# Changes to a nanobody against a bacterial EndoU nuclease domain

The starting design was a nanobody of 113 residues, modelled with its CDR loops and part of its framework lying across strands and loops of an EndoU nuclease domain-containing protein from Pseudomonadaceae. Nothing was measured: all structures and outcomes here are computed predictions.

Target sequence: MASLFSPGRGAGSKPSESGAKTTGKDYVDILSPDAKQHILYGDKPGSGGHMWPGQPGKTVFPQSWSADKIVHEVGDIATSPSTKWYAQTGTGGIYTGKGDPAKWVAYEVRDGVRMRVVYQPATGKVITAFPDNAPIPPYKPIK

Starting nanobody: EVQLVESGGGVVQPGGSLRLSCVASRIPFEHHWPAWYRQTPGNQRDWLATILDVIEMIYADSVKGRFTVSRDNAKNTVYLQMNSLRPEDTALYYCRDSYITYWGQGTLVTVSS

Folding the sequences together gives this model.
Amino acid sequence: MASLFSPGRGAGSKPSESGAKTTGKDYVDILSPDAKQHILYGDKPGSGGHMWPGQPGKTVFPQSWSADKIVHEVGDIATSPSTKWYAQTGTGGIYTGKGDPAKWVAYEVRDGVRMRVVYQPATGKVITAFPDNAPIPPYKPIK
Amino acid sequence: EVQLVESGGGVVQPGGSLRLSCVASRIPFEHHWPAWYRQTPGNQRDWLATILDVIEMIYADSVKGRFTVSRDNAKNTVYLQMNSLRPEDTALYYCRDSYITYWGQGTLVTVSS
């Protein structure tokens, strides 16, 4: 099966460098419908997401933040060239040493809310985002 | 419903050892890397240790060389092995999944002479 193809392709790139930047307000290139559902409403009935009023135990965006506002801020953080990314898993590549897709994380403050955005370079997609005030581990910067 | 349950705390003498456990339910554990934190009375929670990868872990300077984090995927459990314990390690210890945002009840470690 692995005949003629080169296996070394696919060096990771930041969302701002991969052409994922979009002028569309729904950020379709980087935020799938499933990711939006997960962030806003949760994955299944009763699980809740991060949009007000949320669920016990989950952080929640302010009540004044609409679904569109949340999607905008997540997308803007993810596509901004100034966003600093860190290796939440792995050592900065698109895969961990075990071969799992790596997760990169960014923290940005928007309108008084410190937001955590998690990006997966292997797919070019944000996988989750939420307000997060927990102490941040000293993750390694992504170059 | 996702739950992280810490256990294994207790009373030990200085220089002693304890192994803490963090058991997750209803999370595919291979997709989450829990981190360990501790909190002393009157202070904010401090970060202690994180698993970044199956081969890479990072530690706060205060515990490096004394504490080791590991995971057992078959048991959906992350461990914090604490050696050479000191009185200043007395605290309530928490694990927290970096993918979800809640805190458990923690497990109390008391190091007293």
């Amino acid at each position: 099966m692995a005949s003629l193809f080169s296996p070394g392709r696919g060096a990771g790139s930041k969302p701002s460098e991969s052409g994922a930047k979009t002028t569309g307000k729904d950020y379709v290139d980087i935020l799938s419908p499933d990711a939006k559902q997960h962030i806003l409403y949760g994955d299944k009935p009763g699980s809740g997401g991060h949009m007000w009023p949320g669920q016990p135990g989950k952080t929640v965006f302010p009540q004044s933040w609409s679904a569109d506002k949340i999607v905008h801020e997540v997308g803007d953080i993810a596509t901004s060239p100034s966003t600093k990314w860190y290796a939440q898993t792995g050592t900065g590549g698109i895969y961990t040493g075990k071969g799992d897709p790596a997760k990169w994380v960014a923290y940005e403050v928007r309108d008084g809310v410190r937001m955590r955005v998690v990006y997966q370079p292997a797919t070019g997609k944000v996988i989750t985002a939420f307000p997060d005030n927990a102490p941040i581990p000293p993750y390694k910067p992504i170059k | 419903e996702v739950q992280l349950v810490e256990s294994g705390g207790g009373v030990v003498q200085p220089g002693g050892s304890l192994r803490l456990s963090c058991v997750a339910s209803r999370i595919p554990f291979e997709h989450h890397w829990p981190a360990w934190y501790r909190q002393t009375p009157g202070n904010q929670r401090d970060w202690l240790a994180t698993i970044l990868d199956v081969i890479e872990m990072i530690y706060a300077d205060s515990v490096k060389g004394r504490f080791t984090v590991s995971r057992d995927n078959a048991k959906n459990t992350v461990y914090l092995q604490m050696n050479s314990l000191r009185p200043e390690d007395t605290a309530l210890y928490y694990c927290r999944d970096s993918y979800i945002t809640y805190w458990g009840q923690g497990t109390l470690v008391t190091v007293s002479s």

Numbering is sequential along each chain, with no antibody scheme. In CDR2, L52 and D53 hydrogen-bonded to the backbone of target G90 and G97, respectively, and E56 formed a salt bridge with target K140. In CDR3, R96 paired with target D132, while S98, Y99 and T101 made further contacts. Framework Y37, W47 and W103 covered the target's proline-rich stretch from A134 to P138.

Each step began from the parent sequence, meaning the best design so far.

## Step 1: E30K and E56L

Together, E30K and E56L lowered predicted affinity. E30, in CDR1, had no stable contact, whereas E56 lay against target T91 and paired with target K140. Leucine cannot keep that salt bridge, a plausible cost, though the variant could not be placed reliably and neither change was isolated.

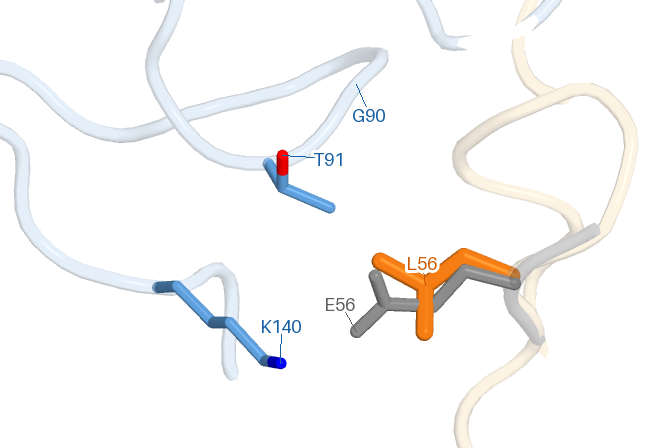
E56L overlaid on the parent pose near target G90, T91 and K140, with the old side chain gray, the new one orange and target residues blue. Dashes in these pictures mark polar contacts in a single prediction; some don't hold up in repeat predictions, and the text doesn't count them.

## Step 2: L52K and R96K

The L52K and R96K variant was predicted to bind worse, and its pose was uncertain. L52 had rested on target Y139, and R96 had bridged to target D132. Lysine may have suited neither site, adding charge to a hydrophobic contact at one and lacking arginine's forked hydrogen-bonding group at the other.

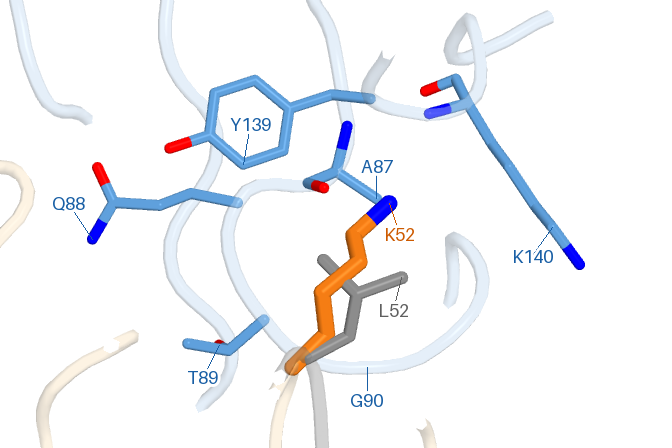
L52K overlaid on the parent pose, with target A87 to G90, Y139 and K140.

## Step 3: E30R

E30R alone came out behind in the prediction. The glutamate had no consistent target partner and the variant had no dependable pose, so contacts do not explain the cost of this charge reversal.

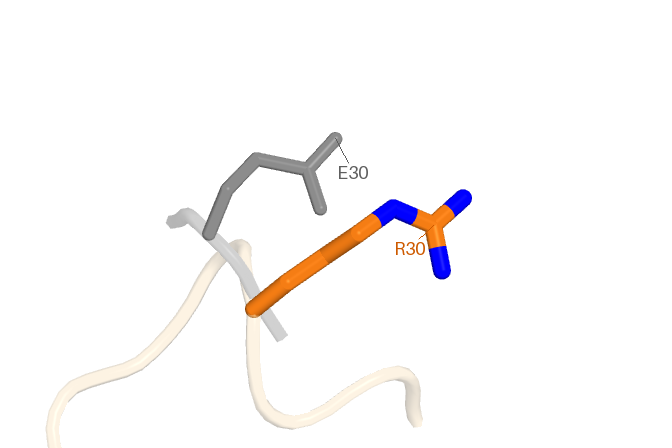
E30R, with no target residue near enough to draw.

## Step 4: D53S and S98R

With D53S and S98R, predicted affinity fell sharply. D53 had lain against target G90 and T96 while bonding to G97, and S98 had hydrogen-bonded to target Q88 and R116. No clear pose emerged; serine may have been too short at 53, or arginine unwelcome beside the positive target R116.

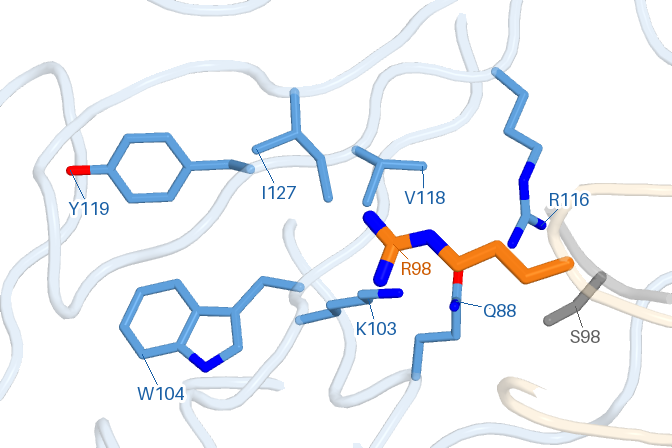
S98R overlaid on the parent pose, with target residues including Q88, K103 and R116.

## Step 5: S98G and T101S

S98G with T101S came out ahead in the prediction and became the parent sequence. G98 lost the bond to target Q88 but kept its backbone bond to target R116. S101 stayed on target F130 and bonded to target T59 through both backbone and side chain.

The pose shifted: binder W33 moved from target T89 onto Q88, K103 and R116, while binder Y37 and L52 lost their hydrogen bonds. Smaller side chains perhaps let CDR3 settle differently, but neither change can take the credit alone.

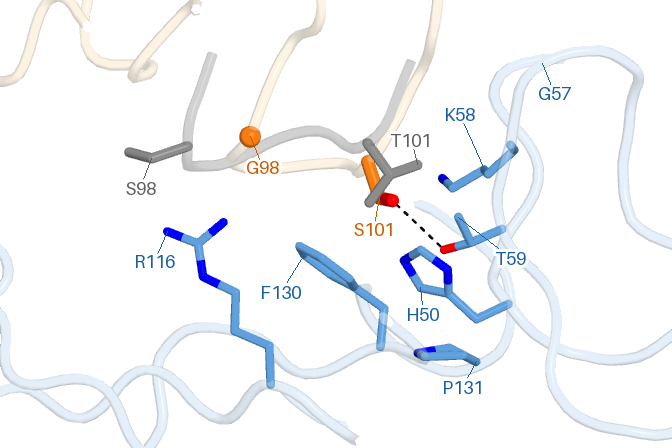
S98G and T101S, with target residues including T59, R116 and F130.

## Step 6: Y99K and S101Y

The combination of Y99K and S101Y was far inferior by the score and gave no trustworthy pose. Y99 had covered target H38, I127 and T128, where lysine may have fitted poorly. Alternatively, tyrosine may have overfilled the space S101 occupied by target T59 and F130.

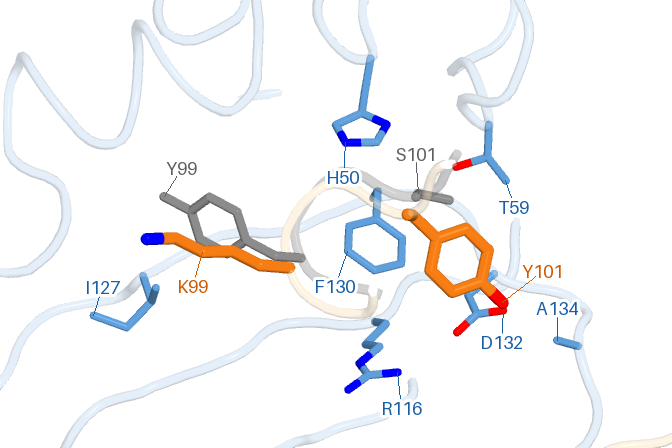
Y99K and S101Y, with target residues including T59, I127 and F130.

## Step 7: L52I

Predicted affinity decreased with L52I. In this parent sequence, leucine only grazed target Q88 and T89. Isoleucine sat more firmly on T89, and binder Y37 regained its bond to the backbone of target P135. These apparent gains leave the result unexplained.

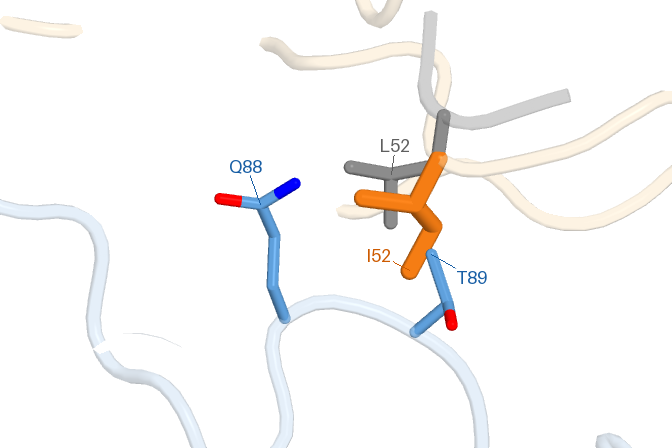
L52I beside target Q88 and T89.

## Step 8: Y102S

The Y102S variant was predicted to bind better and was carried forward. The CDR3 tyrosine had leaned on target G57 and K58, whereas serine merely brushed G57. Binder Y37 recovered its bond to target P135, S101 rearranged its bonding to target T59, and binder R96 no longer crowded the like-charged target R116. Removing the ring may have let its neighbours sit more comfortably.

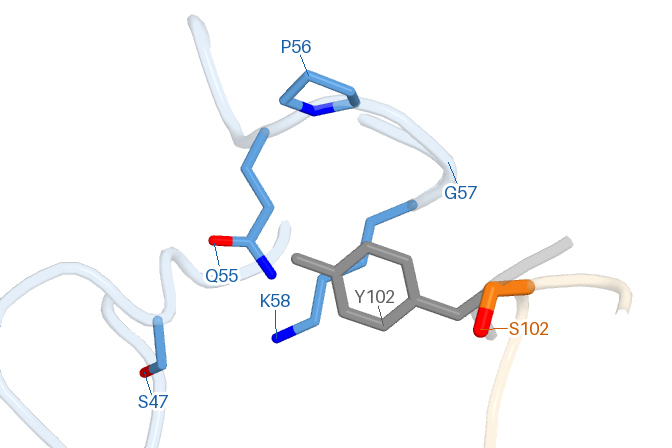
Y102S near target S47 and Q55 to K58.

## Step 9: D53K

D53K caused a large drop in predicted affinity. The aspartate had hydrogen-bonded to the backbone of target G97, and the variant could not be positioned with confidence. Lysine is longer, oppositely charged and unable to accept a side-chain hydrogen bond, so a short acceptor probably mattered here.

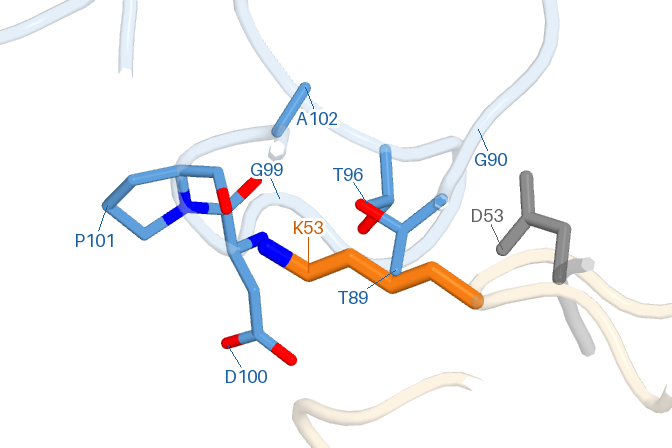
D53K overlaid on the parent pose, with target residues including G90, T96 and D100.

## Step 10: R96N

R96N finished far behind in the prediction. The salt bridge to target D132 disappeared, and the shorter, neutral asparagine found no lasting partner. As the pose shifted, binder G98 released target R116, and binder Y99 left target H38 and T128 for H50, K58 and T59. The arginine seems to have held CDR3 in register.

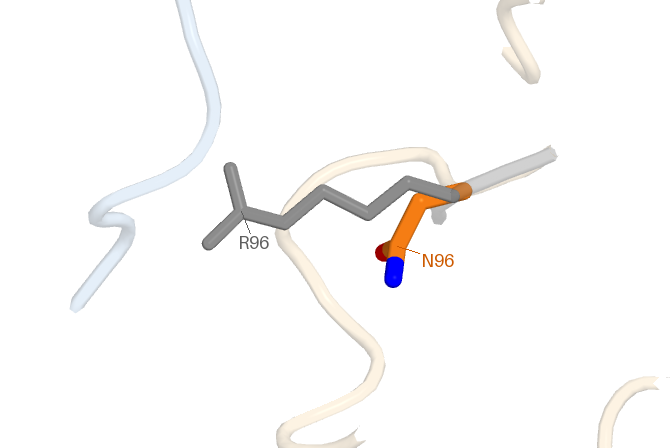
R96N with the old binder overlaid on the new pose and no target residue close enough to draw.

## Step 11: R96N and Y99H

Pairing R96N with Y99H also gave much weaker predicted binding. N96 again lacked a partner, and in the shifted pose H99 lay against target H50, K58 and F130, with a backbone bond to T59. Binder S101 lost its hold on target F130. Histidine evidently did not compensate for the missing arginine.

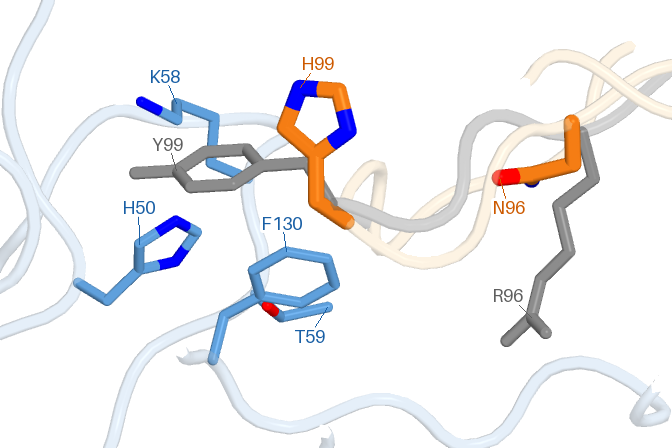
R96N and Y99H with the old binder overlaid on the new pose, near target H50, K58, T59 and F130.

## Step 12: L52P and D53Q

Predicted affinity dropped steeply with L52P and D53Q, leaving no reliable pose. In the current parent sequence, L52 again shared a backbone hydrogen bond with target G90. Proline lacks an amide hydrogen and restricts the backbone, so it may have disrupted that bond, while glutamine may have overreached target G97.

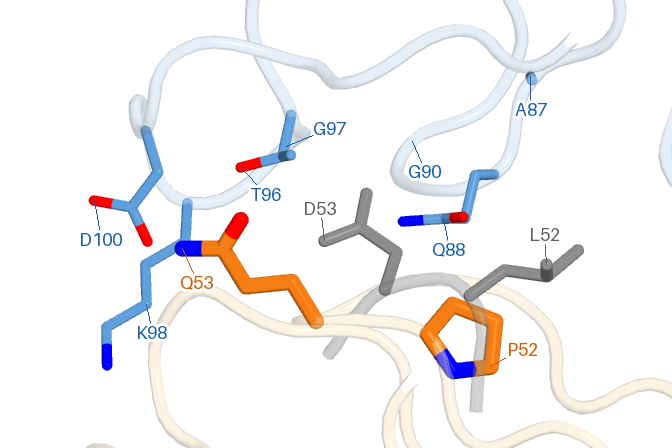
L52P and D53Q overlaid on the parent pose, with target residues including G90, T96 and G97.

## Step 13: L52T and G98E

L52T with G98E was about level in the prediction, so the parent sequence stayed. T52 rested on target T89 in place of leucine's contacts with G90 and Y139. E98 gained a salt bridge to target R116 but approached the negative target D132, and binder D53 paired with target K103. Gains and losses may have cancelled.

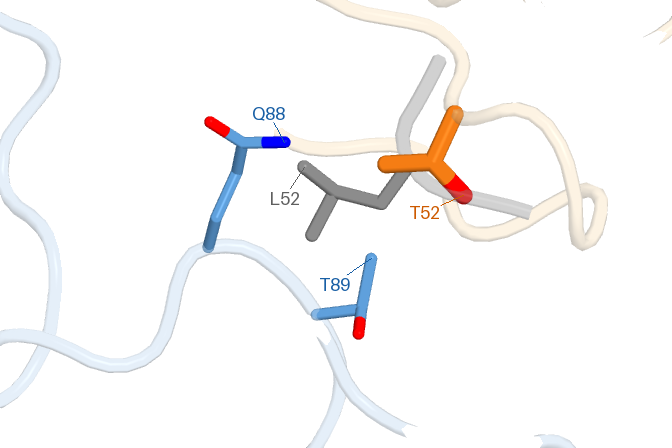
L52T with the old binder overlaid on the new pose, beside target Q88 and T89.

## Step 14: I58N and S101N

The variant carrying I58N and S101N was predicted to bind far worse. I58, in CDR2, had sat against target P138, whereas N58 only skimmed target Y139. N101 still contacted target T59 and F130. That points to the lost hydrophobic contact, although the changes were not separated.

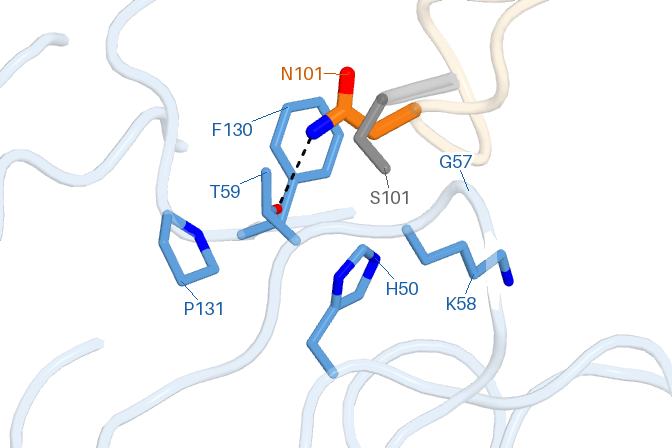
S101N, with target residues including T59, F130 and P131.

## Step 15: H31N and H32N

H31N and H32N increased predicted affinity, and both were kept. In CDR1, H31 had lightly touched target K103, and H32 had no steady partner. N31 remained peripheral, near target D100, P101 and K103, while N32 hydrogen-bonded to K103. An amide oxygen suits a lysine partner, which may explain the pair's gain.

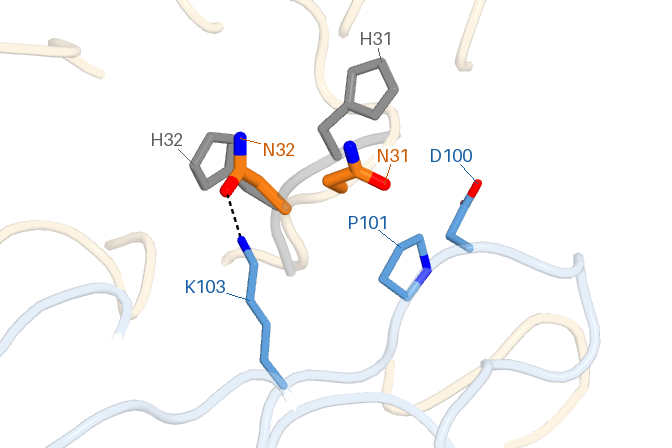
H31N and H32N beside target D100, P101 and K103.

## Step 16: Y99N

Y99N was superior by the score and was retained. Tyrosine had bonded to target H38 and lain against H38, I127 and T128. Asparagine instead hydrogen-bonded to target Q88 and rested on K103. The compact amide perhaps suited this polar patch better than the ring had suited its own.

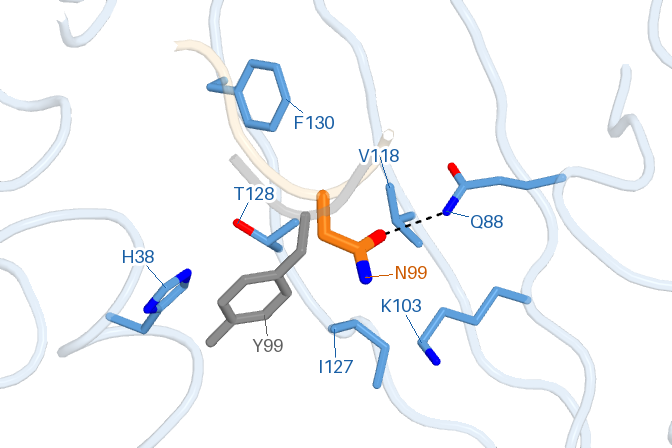
Y99N, with target residues including H38, Q88, K103 and I127.

## The design with H31N, H32N, S98G, Y99N, T101S and Y102S

The best design overall carried these six changes. It came out far ahead of the start in the prediction, with a confidently modelled interface.

Final nanobody: EVQLVESGGGVVQPGGSLRLSCVASRIPFENNWPAWYRQTPGNQRDWLATILDVIEMIYADSVKGRFTVSRDNAKNTVYLQMNSLRPEDTALYYCRDGNISSWGQGTLVTVSS

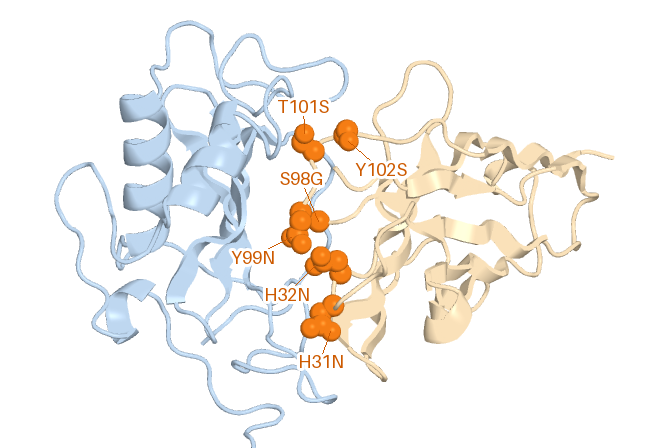
The final complex, with the target pale blue, the binder pale orange and the changed side chains as orange spheres.

## What this target wants from a binder

The predictions most clearly favored keeping arginine at binder position 96 for target D132, and aspartate at 53 for the backbone of target G97. Leucine was preferred to isoleucine at 52. The best design also retained E56 opposite target K140, and hydrophobic Y37, W47, I58 and W103 over the target's proline-rich stretch, though none was varied alone.

Elsewhere, the predictions favored small or compact polar residues: asparagine at 99 for target Q88, serine at 102, and, as pairs, G98 with S101 and N31 with N32. They disfavored reversing the charge at 30 or 53 and replacing R96 with a short neutral residue. On the weaker evidence of paired changes, they also argued against proline at 52, a polar residue at 58, arginine at 98 and a bulky ring at 101.